# Side-chain replacements in a minibinder against a CoA-binding protein

The surface that this binder covered on its target, a CoA-binding protein, had two parts. A cluster of loops offered backbone groups, polar side chains and a largely nonpolar patch, while a neighbouring helix near the C-terminus presented alanine, methionine, leucine and arginine. The 92-residue minibinder met the loops with its N-terminal loop and first helix, and the helix with its second and third helices.

Target sequence: MNNEKKMNEMLNKKVWAVIGATPNTEKTANRIYHTLKKYGYETYAVNPNYSEMEDGTKCYACLEDLPKVPDCIDFVIPPSVTLKSLEEMDPETYPNIWLQPGTYDKEIVSFAESKGFKVVHEGACAMAAVRLR

Starting binder sequence: EEEPDDEGEVSNRTFERGMIRQIRIEIRRLIAAIRDLAAGAPGGMTPAELRRLIRELIMAIIRYITMYFIVFGEDEDFIQFLYDMYRRLKRQ

Backbone model:
Amino acid sequence: MNNEKKMNEMLNKKVWAVIGATPNTEKTANRIYHTLKKYGYETYAVNPNYSEMEDGTKCYACLEDLPKVPDCIDFVIPPSVTLKSLEEMDPETYPNIWLQPGTYDKEIVSFAESKGFKVVHEGACAMAAVRLR
Amino acid sequence: EEEPDDEGEVSNRTFERGMIRQIRIEIRRLIAAIRDLAAGAPGGMTPAELRRLIRELIMAIIRYITMYFIVFGEDEDFIQFLYDMYRRLKRQ
Repeated sequence: MNNEKKMNEMLNKKVWAVIGATPNTEKTANRIYHTLKKYGYETYAVNPNYSEMEDGTKCYACLEDLPKVPDCIDFVIPPSVTLKSLEEMDPETYPNIWLQPGTYDKEIVSFAESKGFKVVHEGACAMAAVRLR
Repeated sequence: EEEPDDEGEVSNRTFERGMIRQIRIEIRRLIAAIRDLAAGAPGGMTPAELRRLIRELIMAIIRYITMYFIVFGEDEDFIQFLYDMYRRLKRQ
């Protein structure tokens, strides 16, 4: 299992979307969004519950509203919502999926891989991975 | 028993429990790999192969501890100490 190689390949991409990003500065999803931006990634917040982040930057309702097609999608949402999103997404458009801890189970990973997504999942946190490079 | 999720994002507690679960799985995998190689690998296991697998286990443990402290922000001096130890082992 070559999870570290998949992680490094994704971290070499430039444009990221964080599904579940939130203006709540006490949430891990807020820290993930800001950490990716701090380390030079072009990072978009996606969360239908909010129109902006705490610093006033735009928060988008869905991936299709983004001004660019992201190279990588970071999921920070509950498993049922993760699965619903993956069922509706085209792996040709969004091939690179990063599932944060607590956002999936093994059936969701199997589904995503069988549909054609490249999936990072085993305890990987993008916030920690970018700092450890 | 069950933690409330807001459906818009994963709670911090659920995120932490997910990290710990994955760390346990990975450590168990490495320990099992060492046991299997020591117990019945065709041709046996050389002392050099055993030392390599033990080093990989130690490095994985240090890396996961470091990742945990990075996410939860408890002690930057300790994080730096763990990161320095990880880099030192990687160079060997």

All structures and effects were computed rather than measured, each effect resting on how a structure prediction model scored the interface. Every trial was compared with the baseline, the best design up to that point.

## Trial 1: Q22Y+R29H+V71Q

In the binder's first helix, Q22 hydrogen-bonded to target Y104 and lay against E122, which binder R29 grazed. V71, in the second helix, contacted target C125 and M127 and made a backbone hydrogen bond to R31. The replacements were predicted to be harmful. No reliable complex emerged, so the cause was uncertain, though a polar glutamine may have suited the sulfur-containing patch poorly.

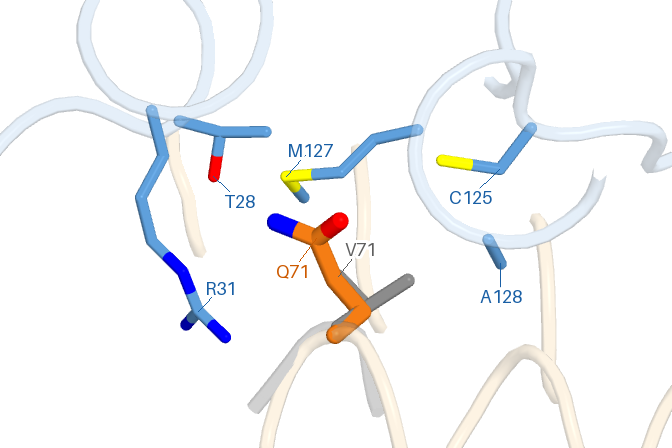
V71Q near target R31, C125 and M127, with the old side chain gray, the new one orange and target residues blue. Throughout, dashed lines are the polar contacts of just the one model drawn; the text counts only contacts that most of the models share.

## Trial 2: E9Y+M67W+I70D

Binder loop residue E9 formed a salt bridge with target K27 and touched G20 and T22. In the second helix, M67 and I70 together covered target A124, A128, R131 and L132. The variant scored below the baseline and could not be placed with confidence. Losing a charge pair, adding bulk and setting a carboxylate against nonpolar residues were all plausible costs.

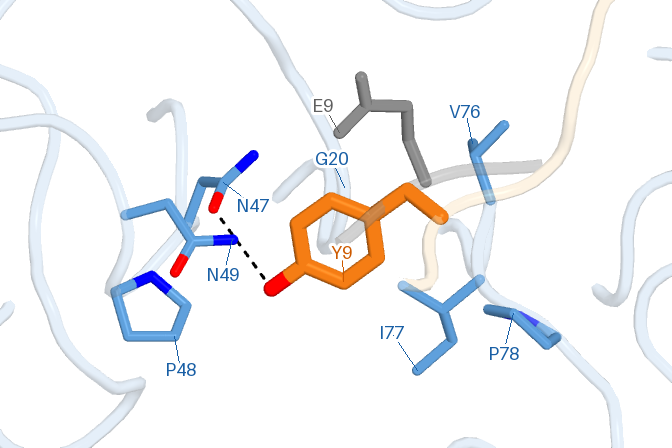
E9Y among target G20, N47, N49 and V76.

## Trial 3: N12L+F15V+R63P

In the first helix, N12 hydrogen-bonded to target E26 and T28, and F15 nestled among target T28, I32, V76, Q100, P101 and C125. Second-helix R63 only brushed target L132. The combination was predicted to impair binding, and its docking was uncertain. Leucine cannot supply asparagine's side-chain hydrogen bonds and proline tends to disrupt helices, but no replacement could be blamed individually.

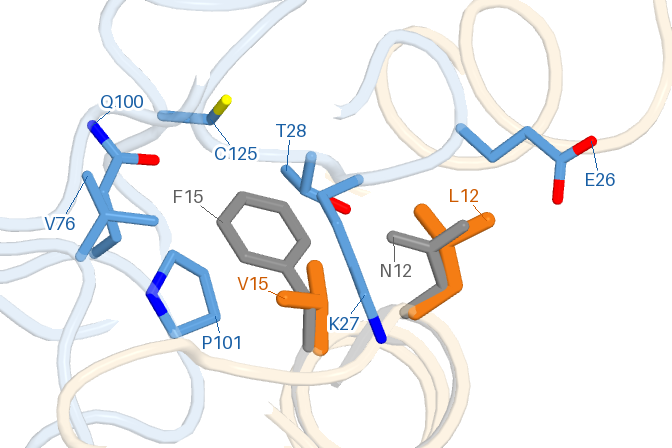
F15V and N12L with target E26, T28, V76 and P101.

## Trial 4: Y83I

Y83, in the binder's third helix, rested on target L132. With isoleucine there, the design scored far above the baseline and took its place. I83 kept the contact, binder Y86 joined it on L132, and binder R87 gained hydrogen bonds to the backbone of target R131 and R133. The smaller side chain probably let the helix settle closer to the target.

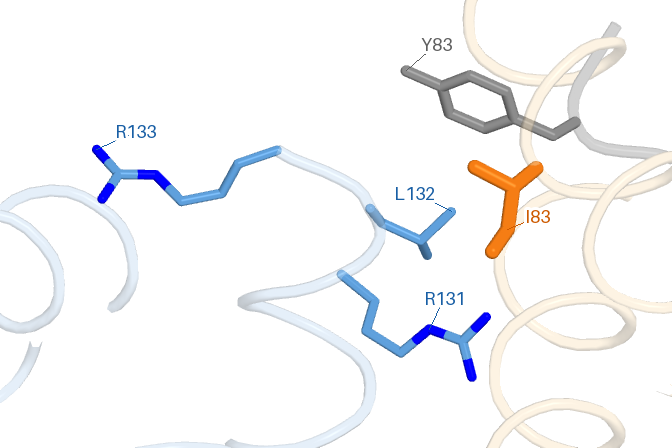
Y83I beside target R131, L132 and R133.

## Trial 5: E74D

E74, in the loop between the binder's second and third helices, had no lasting contact with the target. Shortening it was predicted to be harmless, and the baseline stood. Aspartate found no partner either, as expected for a position outside the interface.

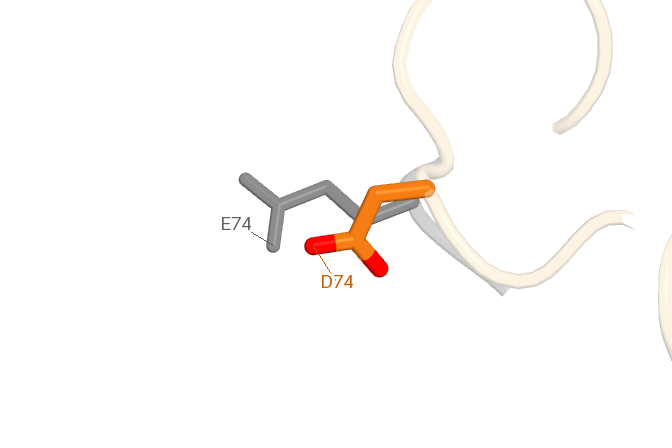
E74D, with no target residue near enough to be drawn.

## Trial 6: G8N

G8, in the binder's N-terminal loop, skimmed several target residues, including N47 and N49. The variant scored level with the baseline and was not kept. Asparagine hydrogen-bonded to target N49 and, through the backbone, to N47. Such exposed bonds may have done little more than replace bonds to water.

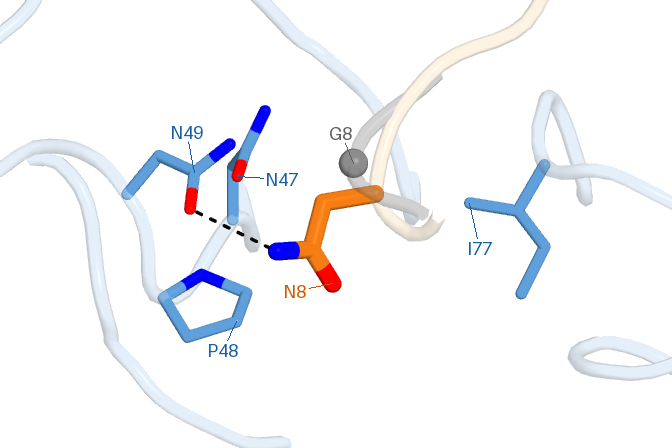
G8N next to target N47, P48, N49 and I77.

## Trial 7: V10A+F15V+E76F

Binder loop residue V10 paired its backbone with that of target V76 and lay against I77 and P78. Binder F15 occupied the adjoining patch, and third-helix E76 formed a salt bridge with target R131. This variant was a far poorer predicted binder, with no dependable bound arrangement. Trimming neighbouring hydrophobic groups while removing a charge pair may have weakened both parts of the interface.

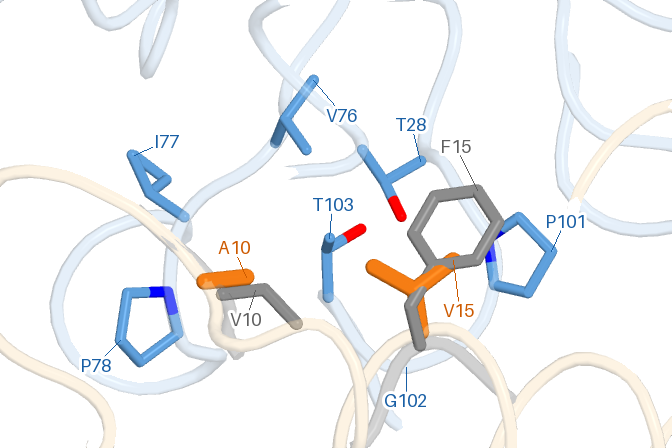
F15V and V10A with target V76, I77, P78 and P101.

## Trial 8: D5S

Near the binder's N-terminus, D5 made only glancing contact with target P78. Serine left predicted binding about the same and was not adopted. It had no stable partner, and binder E9 lost a hydrogen bond to target N47, suggesting that neither contact mattered much.

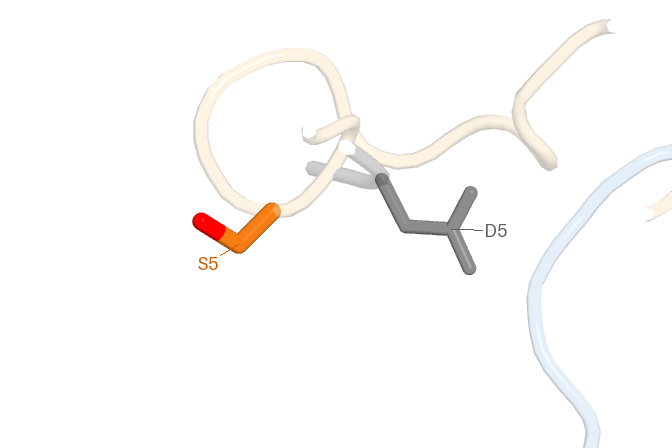
D5S, with the old binder overlaid on the new pose and no target residue close enough to draw.

## Trial 9: E7D+V71L+R87E

Binder loop residue E7 grazed target P78 and V81. Binder V71 sat on target C125 and M127, and binder R87 bonded to the target's C-terminal backbone. Together the replacements were predicted to be harmful. D7 gained a salt bridge with target K27 and L71 preserved valine's contacts, but E87 lost the backbone bonds. That loss was the likeliest cause, since glutamate cannot donate hydrogen bonds to carbonyls as arginine does.

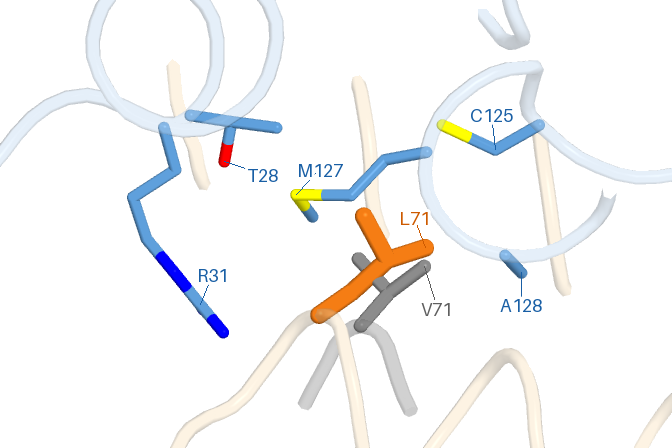
V71L against target R31, C125 and M127.

## Trial 10: I79F

I79, in the binder's third helix, scarcely reached target R131. Phenylalanine was predicted to impair binding severely. It touched R131 just as lightly, so the contacts did not explain the result; the ring might have disturbed the packing of the binder's own helices.

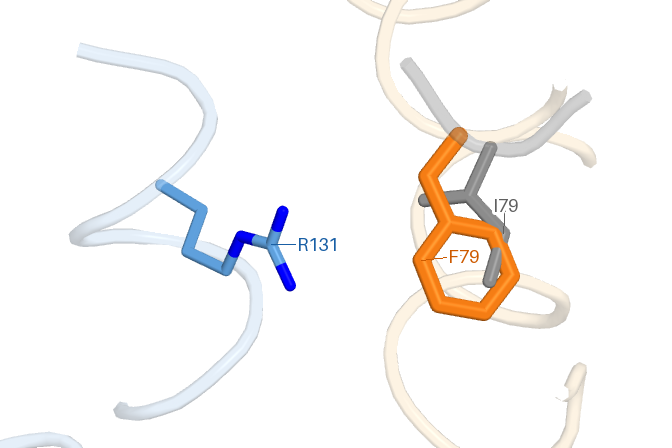
I79F near target R131.

## Trial 11: G8N+F15V+V71L

Binder G8 lay loosely over the target loops, F15 reached from target T28 to C125, and binder V71 covered target C125 and M127. The combination was predicted to be harmless but was not retained. The binder shifted: V15 moved onto target V76, I77 and P78, while binder E16 bonded to target T28 and binder N8 to target N47 and Y50. These bonds may have offset the missing ring.

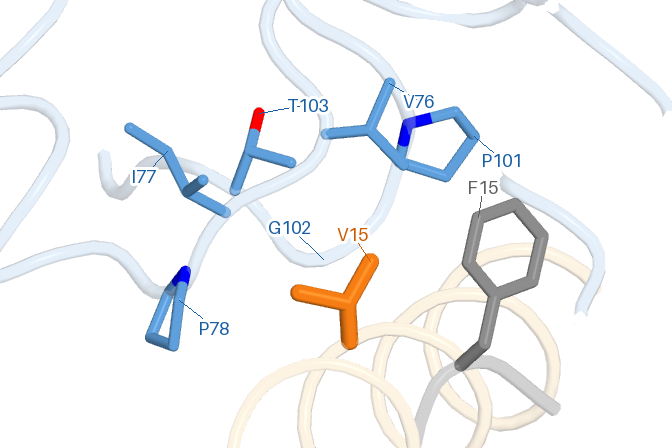
F15V with target V76, I77 and P78, the old binder overlaid on the new pose.

## Trial 12: E7F+Y86R+R87M

Binder E7 was marginal to the interface, whereas Y86 leaned on target L132 and binder R87 held the backbone of target R131 and R133. The variant was a poorer predicted binder. F7 stayed marginal and R86 bonded to the target backbone at L132, but M87 had no steady partner and binder I83 left L132. The third helix's grip had probably loosened.

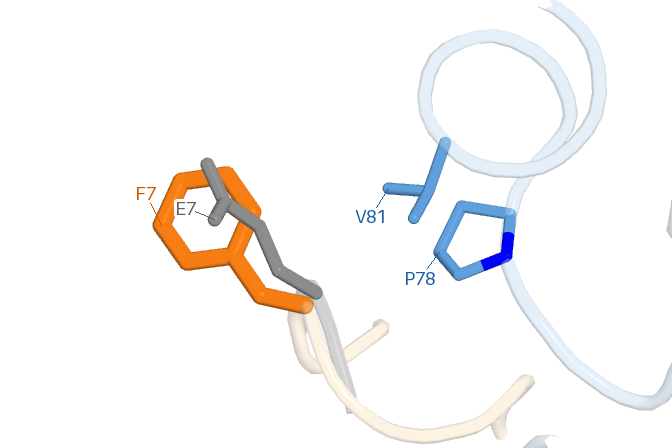
E7F beside target P78 and V81.

## Trial 13: E7Y

Binder E7, with its faint contacts to target P78 and V81, was next replaced alone. Tyrosine was predicted to be neutral, leaving the baseline unchanged. Its ring settled against target I19, P48 and V81, but ordering a flexible loop may have cost as much as the packing returned.

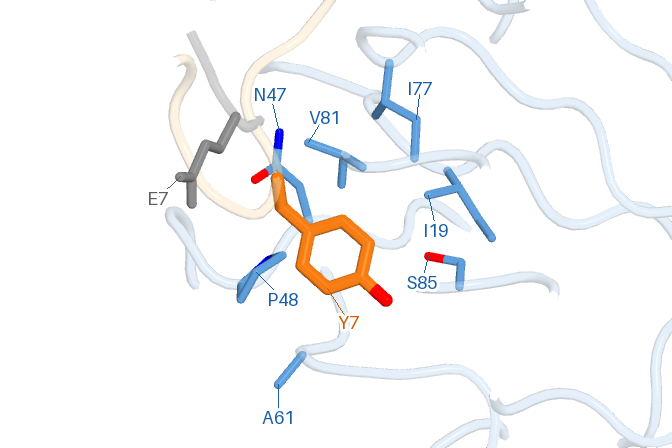
E7Y among target I19, P48, I77 and V81.

## Trial 14: F15L

The ring of binder F15 touched target T28, I32, V76, Q100, P101 and C125. Leucine scored about the same and was not carried forward. It retained only T28 and P101, which suggested that a smaller hydrophobic group sufficed here.

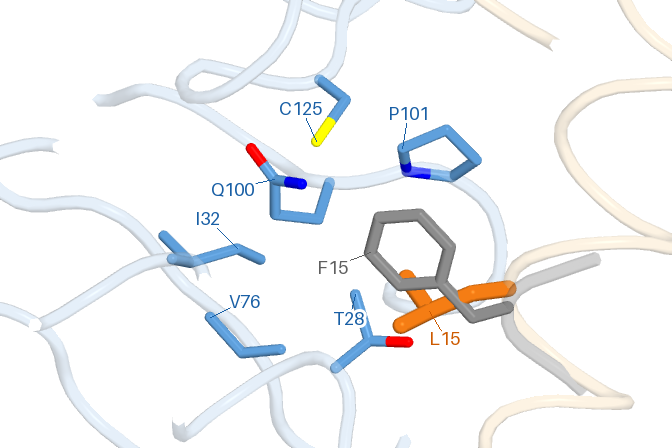
F15L with target T28, I32, V76 and P101.

## Trial 15: N12M+I70R+E76L

Binder N12 hydrogen-bonded to target E26 and T28. Binder I70 lay on target A128, R131 and L132, and binder E76 paired with that same arginine. The variant scored far below the baseline, and no trustworthy complex was obtained. Adding a positive charge near R131 while removing its acidic partner could have been costly, as could losing the asparagine's bonds.

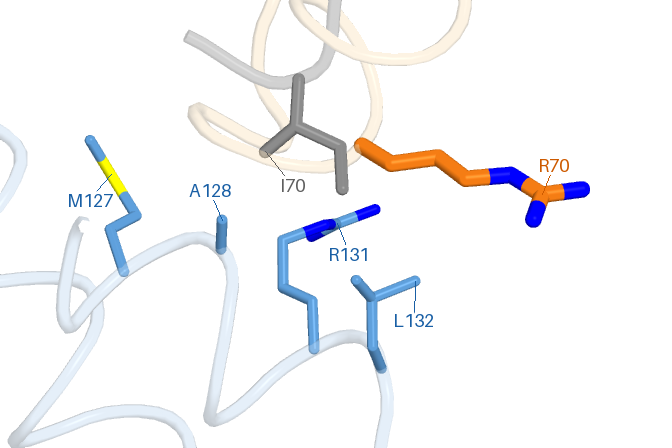
I70R with target M127, A128, R131 and L132.

## Trial 16: D6Y+I79V+I83L

Binder loop residue D6 brushed target P78, while third-helix I79 grazed target R131 and binder I83 contacted target L132. The set was predicted to be harmless, and the baseline remained. Y6 met target P48 and V81, V79 stayed peripheral, and L83 covered target R131 and L132. The helix apparently tolerated modest aliphatic exchanges.

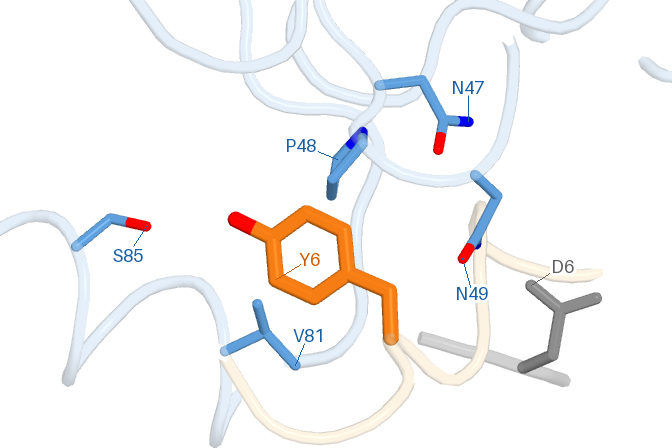
D6Y near target P48 and V81, with the old binder superimposed on the new pose.

## Trial 17: E9D+F15V+Y64N

Binder E9 paired with target K27 and hydrogen-bonded to N47. Binder F15 filled its broad patch, and second-helix Y64 hardly touched target E122. The combination was predicted to improve binding and became the baseline. D9 kept the salt bridge, V15 contacted only target T28, and N64 gained a hydrogen bond to the backbone of target E122. Binder Y86 also bonded to target E4. The new bonds may have outweighed the lost packing, although no replacement was isolated.

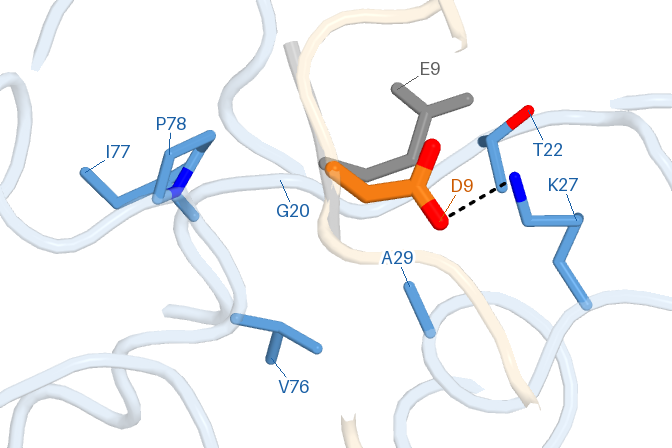
E9D with target G20, T22, K27 and A29.

## Trial 18: E7D+D9E+V15F

In the new baseline, binder E7 bonded to target T22, N24, K27 and N49. Binder D9 also paired with K27, and V15 touched target T28. Shortening residue 7 while restoring E9 and F15 gave a better predicted binder, which was kept. D7 hydrogen-bonded to target T22, Y50, N47 and N49, E9 added packing against target T22 and K27, and F15 regained its broad contacts. A closer fit across the loops was the likely reason, though each replacement's share was unknown.

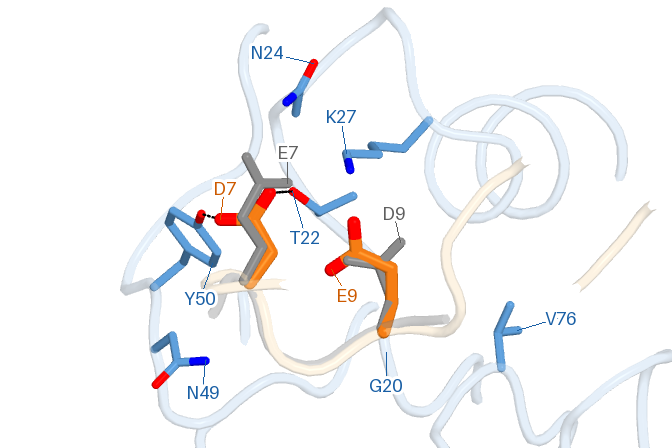
D9E and E7D among target T22, K27, N49 and Y50.

## The resulting design and what the target favored

The best design overall came from trial 18. It carried E7D+Y64N+Y83I relative to the start and scored far above it, with a confidently modelled interface.

Final binder sequence: EEEPDDDGEVSNRTFERGMIRQIRIEIRRLIAAIRDLAAGAPGGMTPAELRRLIRELIMAIIRNITMYFIVFGEDEDFIQFLIDMYRRLKRQ

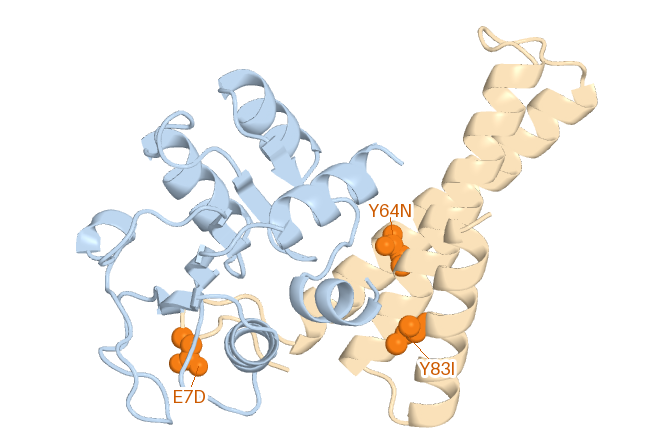
The whole final complex, with the target pale blue, the binder pale orange and side chains that differ from the start as orange spheres.

Across the target's loops, the predictions favored a mixture of polar and nonpolar groups. Acidic binder residues D7 and E9 engaged target T22, K27 and Y50, binder V10 paired with the backbone of target V76, and binder N12 bonded to target E26 and T28. Position 15 held phenylalanine in the best design, but leucine served about equally when tried, and valine was tolerated in some combinations. Extra contacts from binder positions 6 to 8 did not by themselves improve predicted binding.

Along the target's C-terminal helix, the clearest preference was for an aliphatic residue over tyrosine at binder position 83, facing target L132. The favored arrangement also included binder Y86 on that leucine, R87 donating hydrogen bonds to the nearby backbone, and E76 opposite target R131. Binder M67, I70 and V71 supplied hydrophobic cover, and N64 reached the backbone of target E122.

The predictions argued most directly against phenylalanine at binder position 79 and tyrosine at 83. Less certainly, because the evidence came from combined replacements, they disfavored a charge at 70, glutamine at 71, and the loss of binder N12, E76 or R87.